# Minibinder design against N-(5'-phosphoribosyl)anthranilate isomerase

The target is N-(5'-phosphoribosyl)anthranilate isomerase from Lentisphaerota.

Target sequence: MRVKICGIKNEKELETAVSAGADAVGFMVGQRHPSQDFILPGTAARLASLLPPFVSPVLVTHLTEPDAVMELVDQTLITTLQLHGGSRPEQIIPLLEYLEGAGKLILAVHVTAPGEFSPDPAPYYEKVNAILLDSMDPATGRVGGTGRTHDWNTSARLAAASPRPVILAGGLNPDNVAEAIRRVRPFAVDVNSSLKGFGGELDPRISAAFVRNAKNALDVSA

Starting binder: SEEERKEKLFEQFRAQVKLYEPDLSDEELRKDFDTTYNIYRKGYGDASDEELLQYLIELLLAEQNR

Computed backbone of the complex, before any changes:
Amino acid sequence: MRVKICGIKNEKELETAVSAGADAVGFMVGQRHPSQDFILPGTAARLASLLPPFVSPVLVTHLTEPDAVMELVDQTLITTLQLHGGSRPEQIIPLLEYLEGAGKLILAVHVTAPGEFSPDPAPYYEKVNAILLDSMDPATGRVGGTGRTHDWNTSARLAAASPRPVILAGGLNPDNVAEAIRRVRPFAVDVNSSLKGFGGELDPRISAAFVRNAKNALDVSA
Amino acid sequence: SEEERKEKLFEQFRAQVKLYEPDLSDEELRKDFDTTYNIYRKGYGDASDEELLQYLIELLLAEQNR
Repeated sequence: MRVKICGIKNEKELETAVSAGADAVGFMVGQRHPSQDFILPGTAARLASLLPPFVSPVLVTHLTEPDAVMELVDQTLITTLQLHGGSRPEQIIPLLEYLEGAGKLILAVHVTAPGEFSPDPAPYYEKVNAILLDSMDPATGRVGGTGRTHDWNTSARLAAASPRPVILAGGLNPDNVAEAIRRVRPFAVDVNSSLKGFGGELDPRISAAFVRNAKNALDVSA
Repeated sequence: SEEERKEKLFEQFRAQVKLYEPDLSDEELRKDFDTTYNIYRKGYGDASDEELLQYLIELLLAEQNR
């Protein structure tokens, strides 16, 4: 099982994620309104330059305009893009032409309630390399990063129907990730806020437990 | 001119940031402003100058506290 740790904000968190055994790290850039996990493009570029081999940087953005996403790629040199802002299929075509096969595109699909998701991933399957399923907390109406369990039945059906690799995100933590993997059978899992300790920073022990439990989830000897 | 508008906006950004972080260099402020200004304008073309300033100031100051 592959693990992405998202929302990396500084060098200390980068080191924690790498030491925990993450296969990828996410940098959140280009949201219209600031939040505590979002960083400047220059900070993402600097942090990405510090990654060792075999740990992949992923640019996570709410930007949908192709020219803005291309500028973000130019400034960061990160070519694995998680499109998290509701990009339309026609907004992805210029990105494909710009990257000329050197990049990877991940479409975020928000799972908002049982049987409800947006966008429909079907028109995107020929344009993107992976689908990320991000669940909303039904109690708050918030999308992703809540640390709460979501409806894995909808995510499992979407994963089974997808011709592309599926990344499961939203509400995952060390205690639920193994069960989520067994039910959804994703290509990878993605995690953010549930790995934060008392001070709001990425916690080394919680992060290591998450990665261990994810990587052992399909191990019949455990 | 559009260049004059951008430079006026940079001076406002610089003045606001210096109230909280007086030791940040003009070189660092210029780099963060120019990099982010182009991306934000392309991505959120309907955003006002005040929205762009708020975005830049809040993110930069948050990063200084991380």

All structures and binding effects described here are computed predictions, not measurements.

## 1. E51R+R66F

Relative to the starting binder, E51R+R66F is predicted to weaken the association greatly, leaving no reliable bound pose. Binder E51, in helix 3, originally forms a salt bridge with target R32, which an arginine would likely repel. The C-terminal R66 hydrogen-bonds to the backbone of target Q36 and F38, something a phenylalanine side chain cannot do. Either change could be responsible.

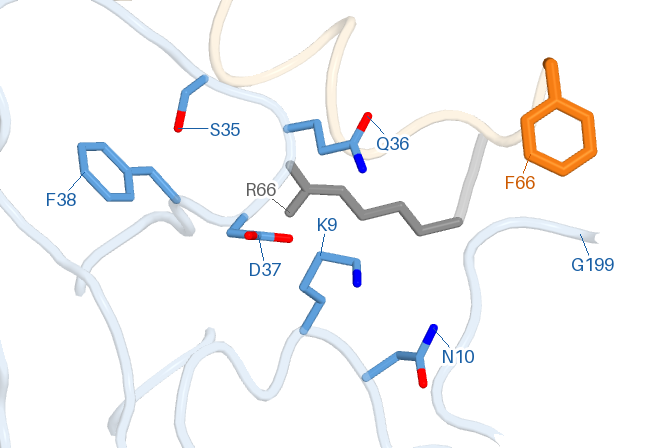
R66F near target K9, Q36 and F38, with the variant overlaid on the earlier pose (old side chain gray, new one orange, target residues blue). These views use one predicted model apiece and draw its polar contacts as dashes; only those that persist from model to model count as bonds in the text.

## 2. G43A+A47M

With G43A+A47M, the modelled complex seems more loosely bound. In binder helix 2, G43 only grazes target L63, E65 and A68, whereas alanine rests against L63. In the following loop, M47 finds no lasting contact. Binder Y40 moves its backbone hydrogen bond from target R32 to G30, and binder Y44 loses its own bond to G30. The added methyl may disturb a close fit.

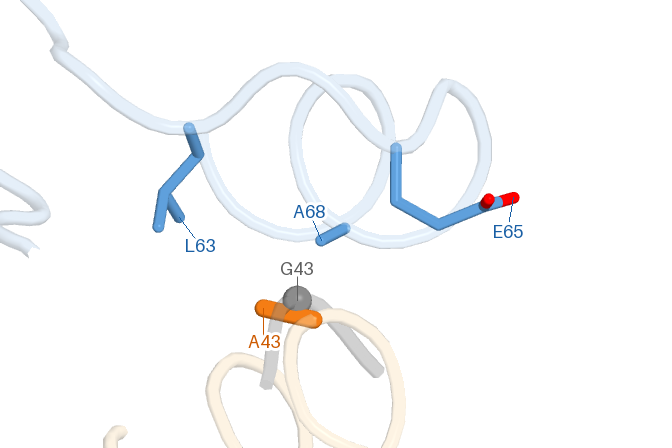
G43A beside target L63, E65 and A68.

## 3. T35I+E63D

For the T35I+E63D variant, the interface is predicted to bind better. In helix 2, isoleucine keeps threonine's contacts with target P41 and Q75, and its greater hydrophobicity may suit the proline ring. In helix 3, the shorter D63 retains the hydrogen bond to target T43 but gives up glutamate's steady contacts with target I39 and L40. The contacts alone do not explain the gain. Both substitutions are carried forward.

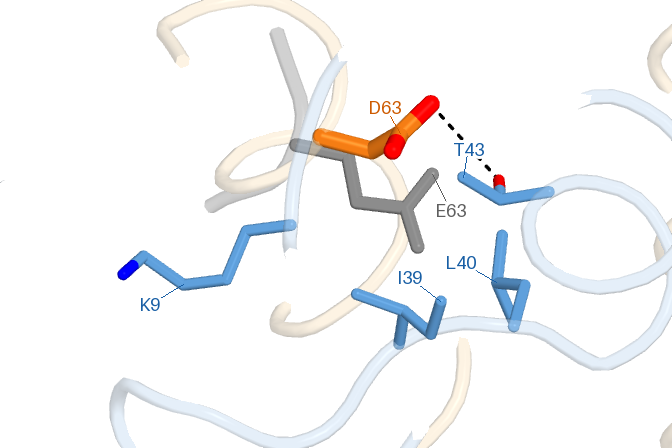
E63D with target I39, L40 and T43.

## 4. Y55K+R66H

Relative to the best design so far, Y55K+R66H sharply weakens the predicted association. Binder Y55, in helix 3, lies against target Q31, R32 and P34 and hydrogen-bonds to the Q31 backbone. Lysine keeps only a bond to the R32 backbone, and the binder's E51 salt bridge disappears. H66 preserves arginine's contacts and adds a bond to target N10. Suspicion therefore falls on K55, which brings positive charge next to target R32.

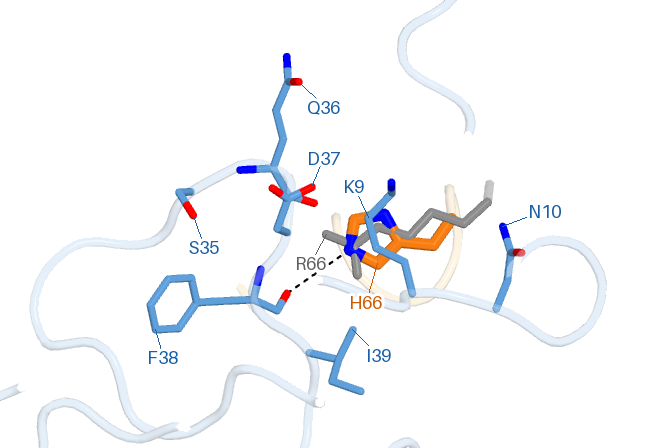
R66H among target K9, N10, Q36 and F38.

## 5. Y55F+E58I

With Y55F+E58I, the predicted complex seems much more loosely bound. F55 covers target Q31 through P34 but lacks the hydroxyl that bonded to Q31. I58 touches target P34, as glutamate did. Nearby, binder Y40 changes hydrogen-bond partners, and binder Y44 loses its bond to target G30 and its contact with Q31. This rearrangement may matter, but neither substitution can be singled out.

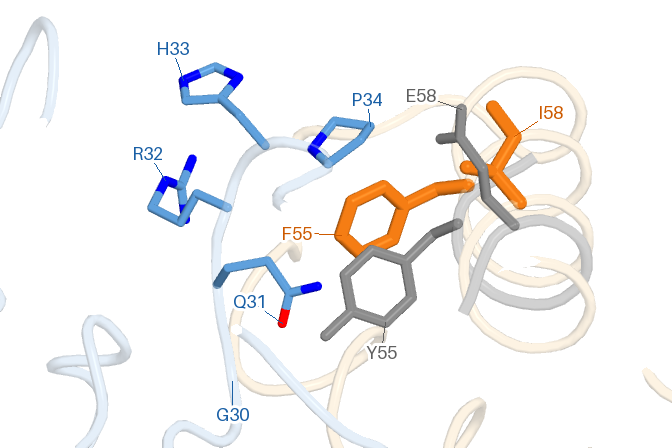
Y55F and E58I along the target loop from G30 to P34.

## 6. T36V+D63G

For the T36V+D63G variant, the modelled interface binds far worse. Valine, like threonine at this helix 2 position, only brushes target L40 and P41. G63 loses aspartate's hydrogen bond to target T43, and binder I39, Y55 and L60 each lose a packing contact. Removing a polar anchor and putting a flexible glycine in helix 3 is a plausible cause.

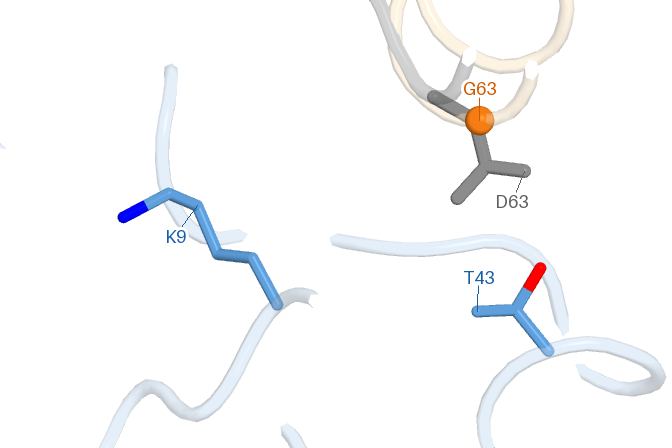
D63G near target K9 and T43.

## 7. G43A+Y55L

Compared with the best design so far, G43A+Y55L is predicted to weaken the association substantially. A43 again meets target L63, and binder Y44 again loses its hydrogen bond to target G30. L55 gives up tyrosine's contacts with target Q31 and R32 and scarcely reaches P34. Both halves of the grip on this target loop appear to loosen.

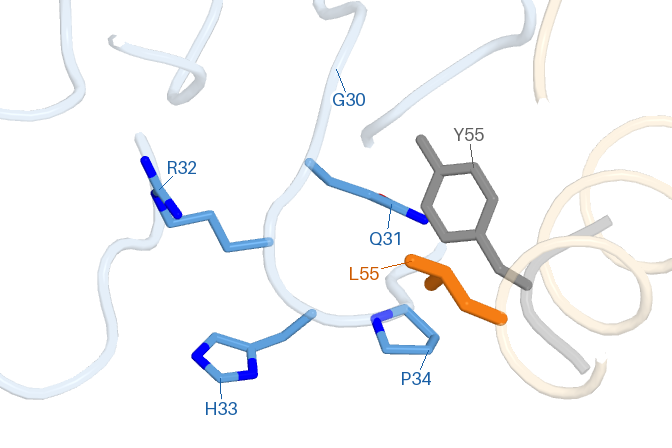
Y55L beside target Q31, R32 and P34.

## 8. Y55L+L60K

With Y55L+L60K, the computed complex seems more tightly bound. This time L55 sits against target R32 and P34, while binder Y40 bonds to the Q31 backbone in place of R32. In helix 3, K60 largely gives up leucine's contact with target L40, but binder T36 gains one with target P41.

Leucine is thus workable at 55, and its effect seems to depend on the accompanying substitution. Both changes are carried forward.

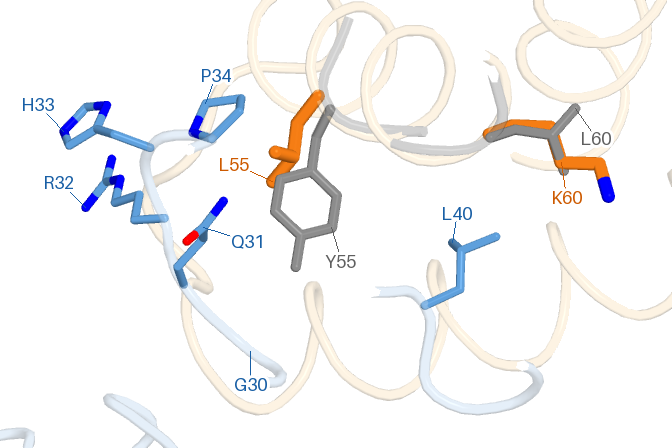
Y55L and L60K with target R32, P34 and L40.

## 9. D46R+K60E

For the D46R+K60E variant, the interface is expected to bind much worse. Binder loop residue D46 forms a salt bridge with target R32, whereas R46 has no stable partner, and the bridge from binder E51 goes too. E60, like lysine, hardly meets target L40. Charge reversal beside R32 is the likelier explanation, although position 60 may contribute.

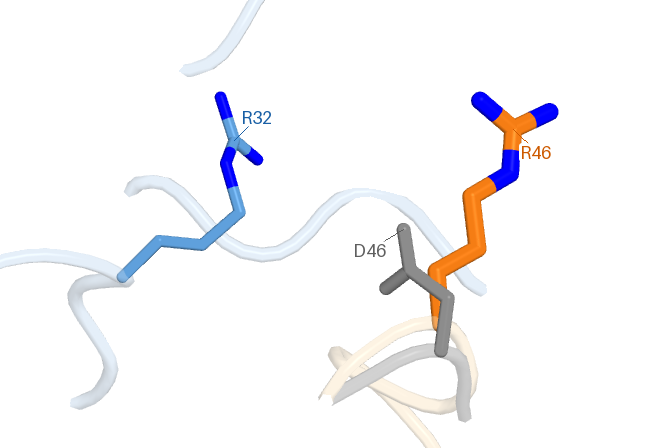
D46R next to target R32.

## 10. N38S+R66H

Relative to the best design so far, N38S+R66H leaves the predicted association essentially unaltered. In helix 2, serine hydrogen-bonds to target E71, where asparagine had no persistent contact. H66 keeps target K9 and F38 but trades Q36 for N10. Binder T36 and L59 lose packing, perhaps offsetting the new bonds. Neither substitution is kept, but histidine's apparent tolerance here further implicates Y55K in design 4.

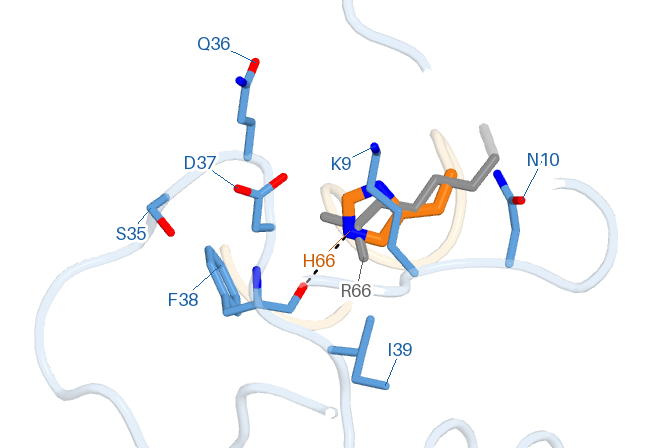
R66H with target K9, N10, Q36 and F38.

## 11. T36D+L59F

With T36D+L59F, the modelled complex seems far more loosely bound. Binder T36 now rests on target L40 and P41, and aspartate mostly withdraws from them, as might be expected of a charge facing nonpolar groups. In helix 3, F59 leaves leucine's partner, target L40, for R32 and P34. Binder D32 also loses contact with target L40, leaving that residue less well covered.

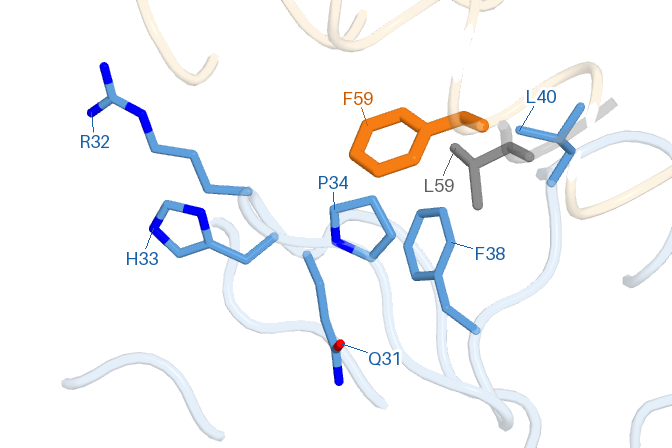
L59F among target R32, P34 and L40.

## 12. E58Q+L59F

For the E58Q+L59F variant, the predicted interface binds worse. Q58 keeps glutamate's contact with target P34 while removing a negative charge. F59 retains target L40 and also reaches P34 and F38, but binder T36 loses target P41. The ring's wider reach brings no net benefit in this pair.

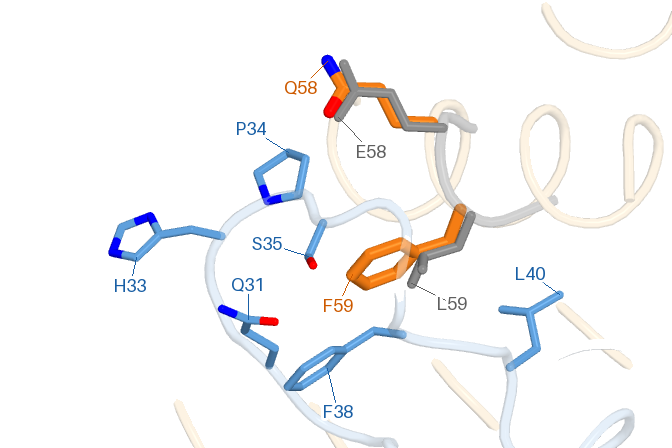
L59F and E58Q near target P34, F38 and L40.

## 13. L59F+A62I

Against the best design so far, L59F+A62I weakens the predicted association. F59 spreads across target Q31, H33, P34 and L40. In helix 3, I62 reaches target P34, where alanine had no regular contact, while binder L55 loses its hold on that proline. The larger side chains may compete for space. Every design containing L59F fares worse, although it is never tested alone.

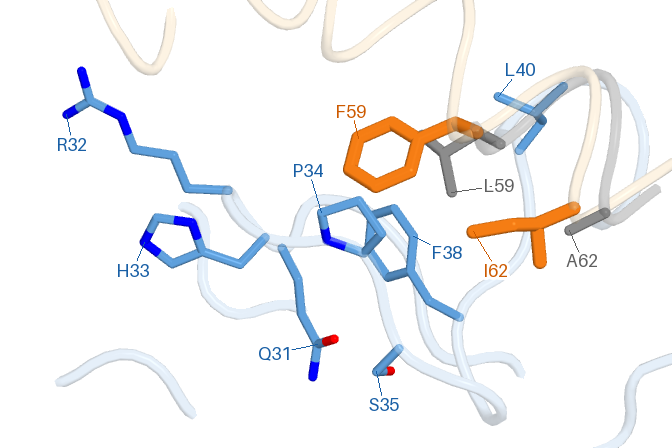
L59F and A62I with target Q31, H33, P34 and L40.

## 14. N38S+G43A

With N38S+G43A, the computed complex seems less tightly bound. S38 only skims target E71 this time. A43 meets target L63, binder Y44 once more loses its bond to target G30, and binder T36 leaves target L40 and P41. Since N38S was tolerated in design 10, G43A is the likelier cause.

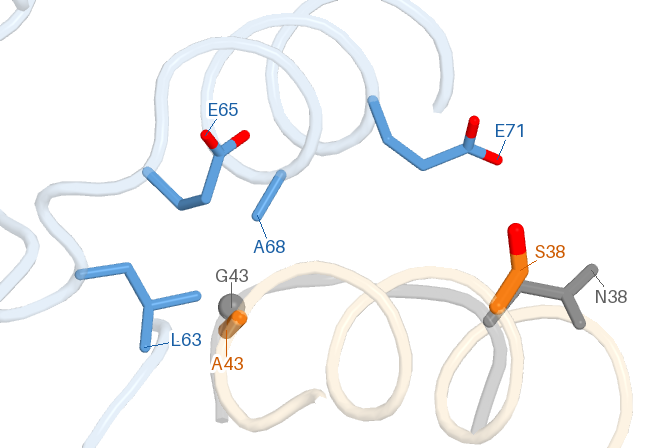
G43A and N38S facing target L63, E65, A68 and E71.

## 15. D32W+K60L

For the D32W+K60L variant, the interface is predicted to bind far worse, with no dependable pose. Binder D32, in helix 2, lies against target L40, which K60 only grazes. Leucine occupied position 60 in earlier well-defined complexes, so the bulky tryptophan is more suspect, but there are no reliable new contacts to confirm this.

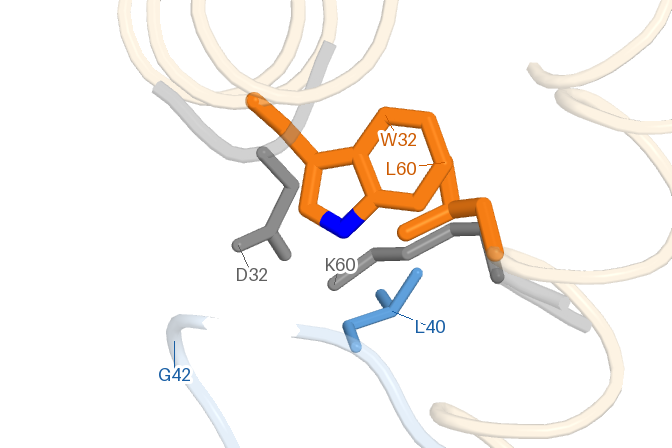
D32W and K60L near target L40 and G42.

## What the predictions favor

The best design overall is design 8, which carries T35I+Y55L+L60K+E63D. It has a confidently modelled interface and is predicted to bind far better than the starting binder.

Final binder: SEEERKEKLFEQFRAQVKLYEPDLSDEELRKDFDITYNIYRKGYGDASDEELLQLLIELKLADQNR

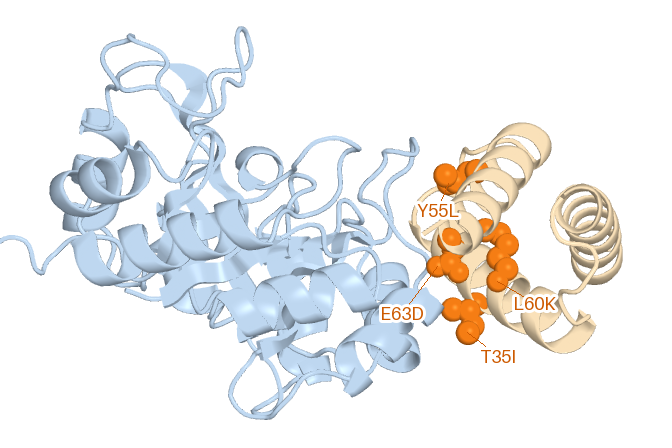
The final complex, with the target pale blue, the binder pale orange and the substituted side chains as orange spheres.

The predictions favor a close fit around the target loop from G30 to P34. Binder Y40 and Y44 hydrogen-bond to its backbone, acidic D46 and E51 pair with target R32, and L55 and E58 rest on P34. Glycine is favored at binder position 43, since every design with alanine there loses the Y44 bond to target G30.

Around target L40 and P41, the models favor modest side chains: binder D32, I35, T36, I39 and L59, with lysine at the peripheral position 60. Polar anchors complete the interface. Binder K42 pairs with target E71, D63 bonds to target T43, and R66 bonds to the backbone of target Q36 and F38, with histidine apparently tolerated in its place.

Because substitutions come in pairs, the cautions are inferences. The predictions argue against positive charge at binder positions 46, 51 and 55, aspartate at 36, glycine at 63, and extra bulk at 32, 43 and 59. Added contacts do not appear to help when they displace existing ones.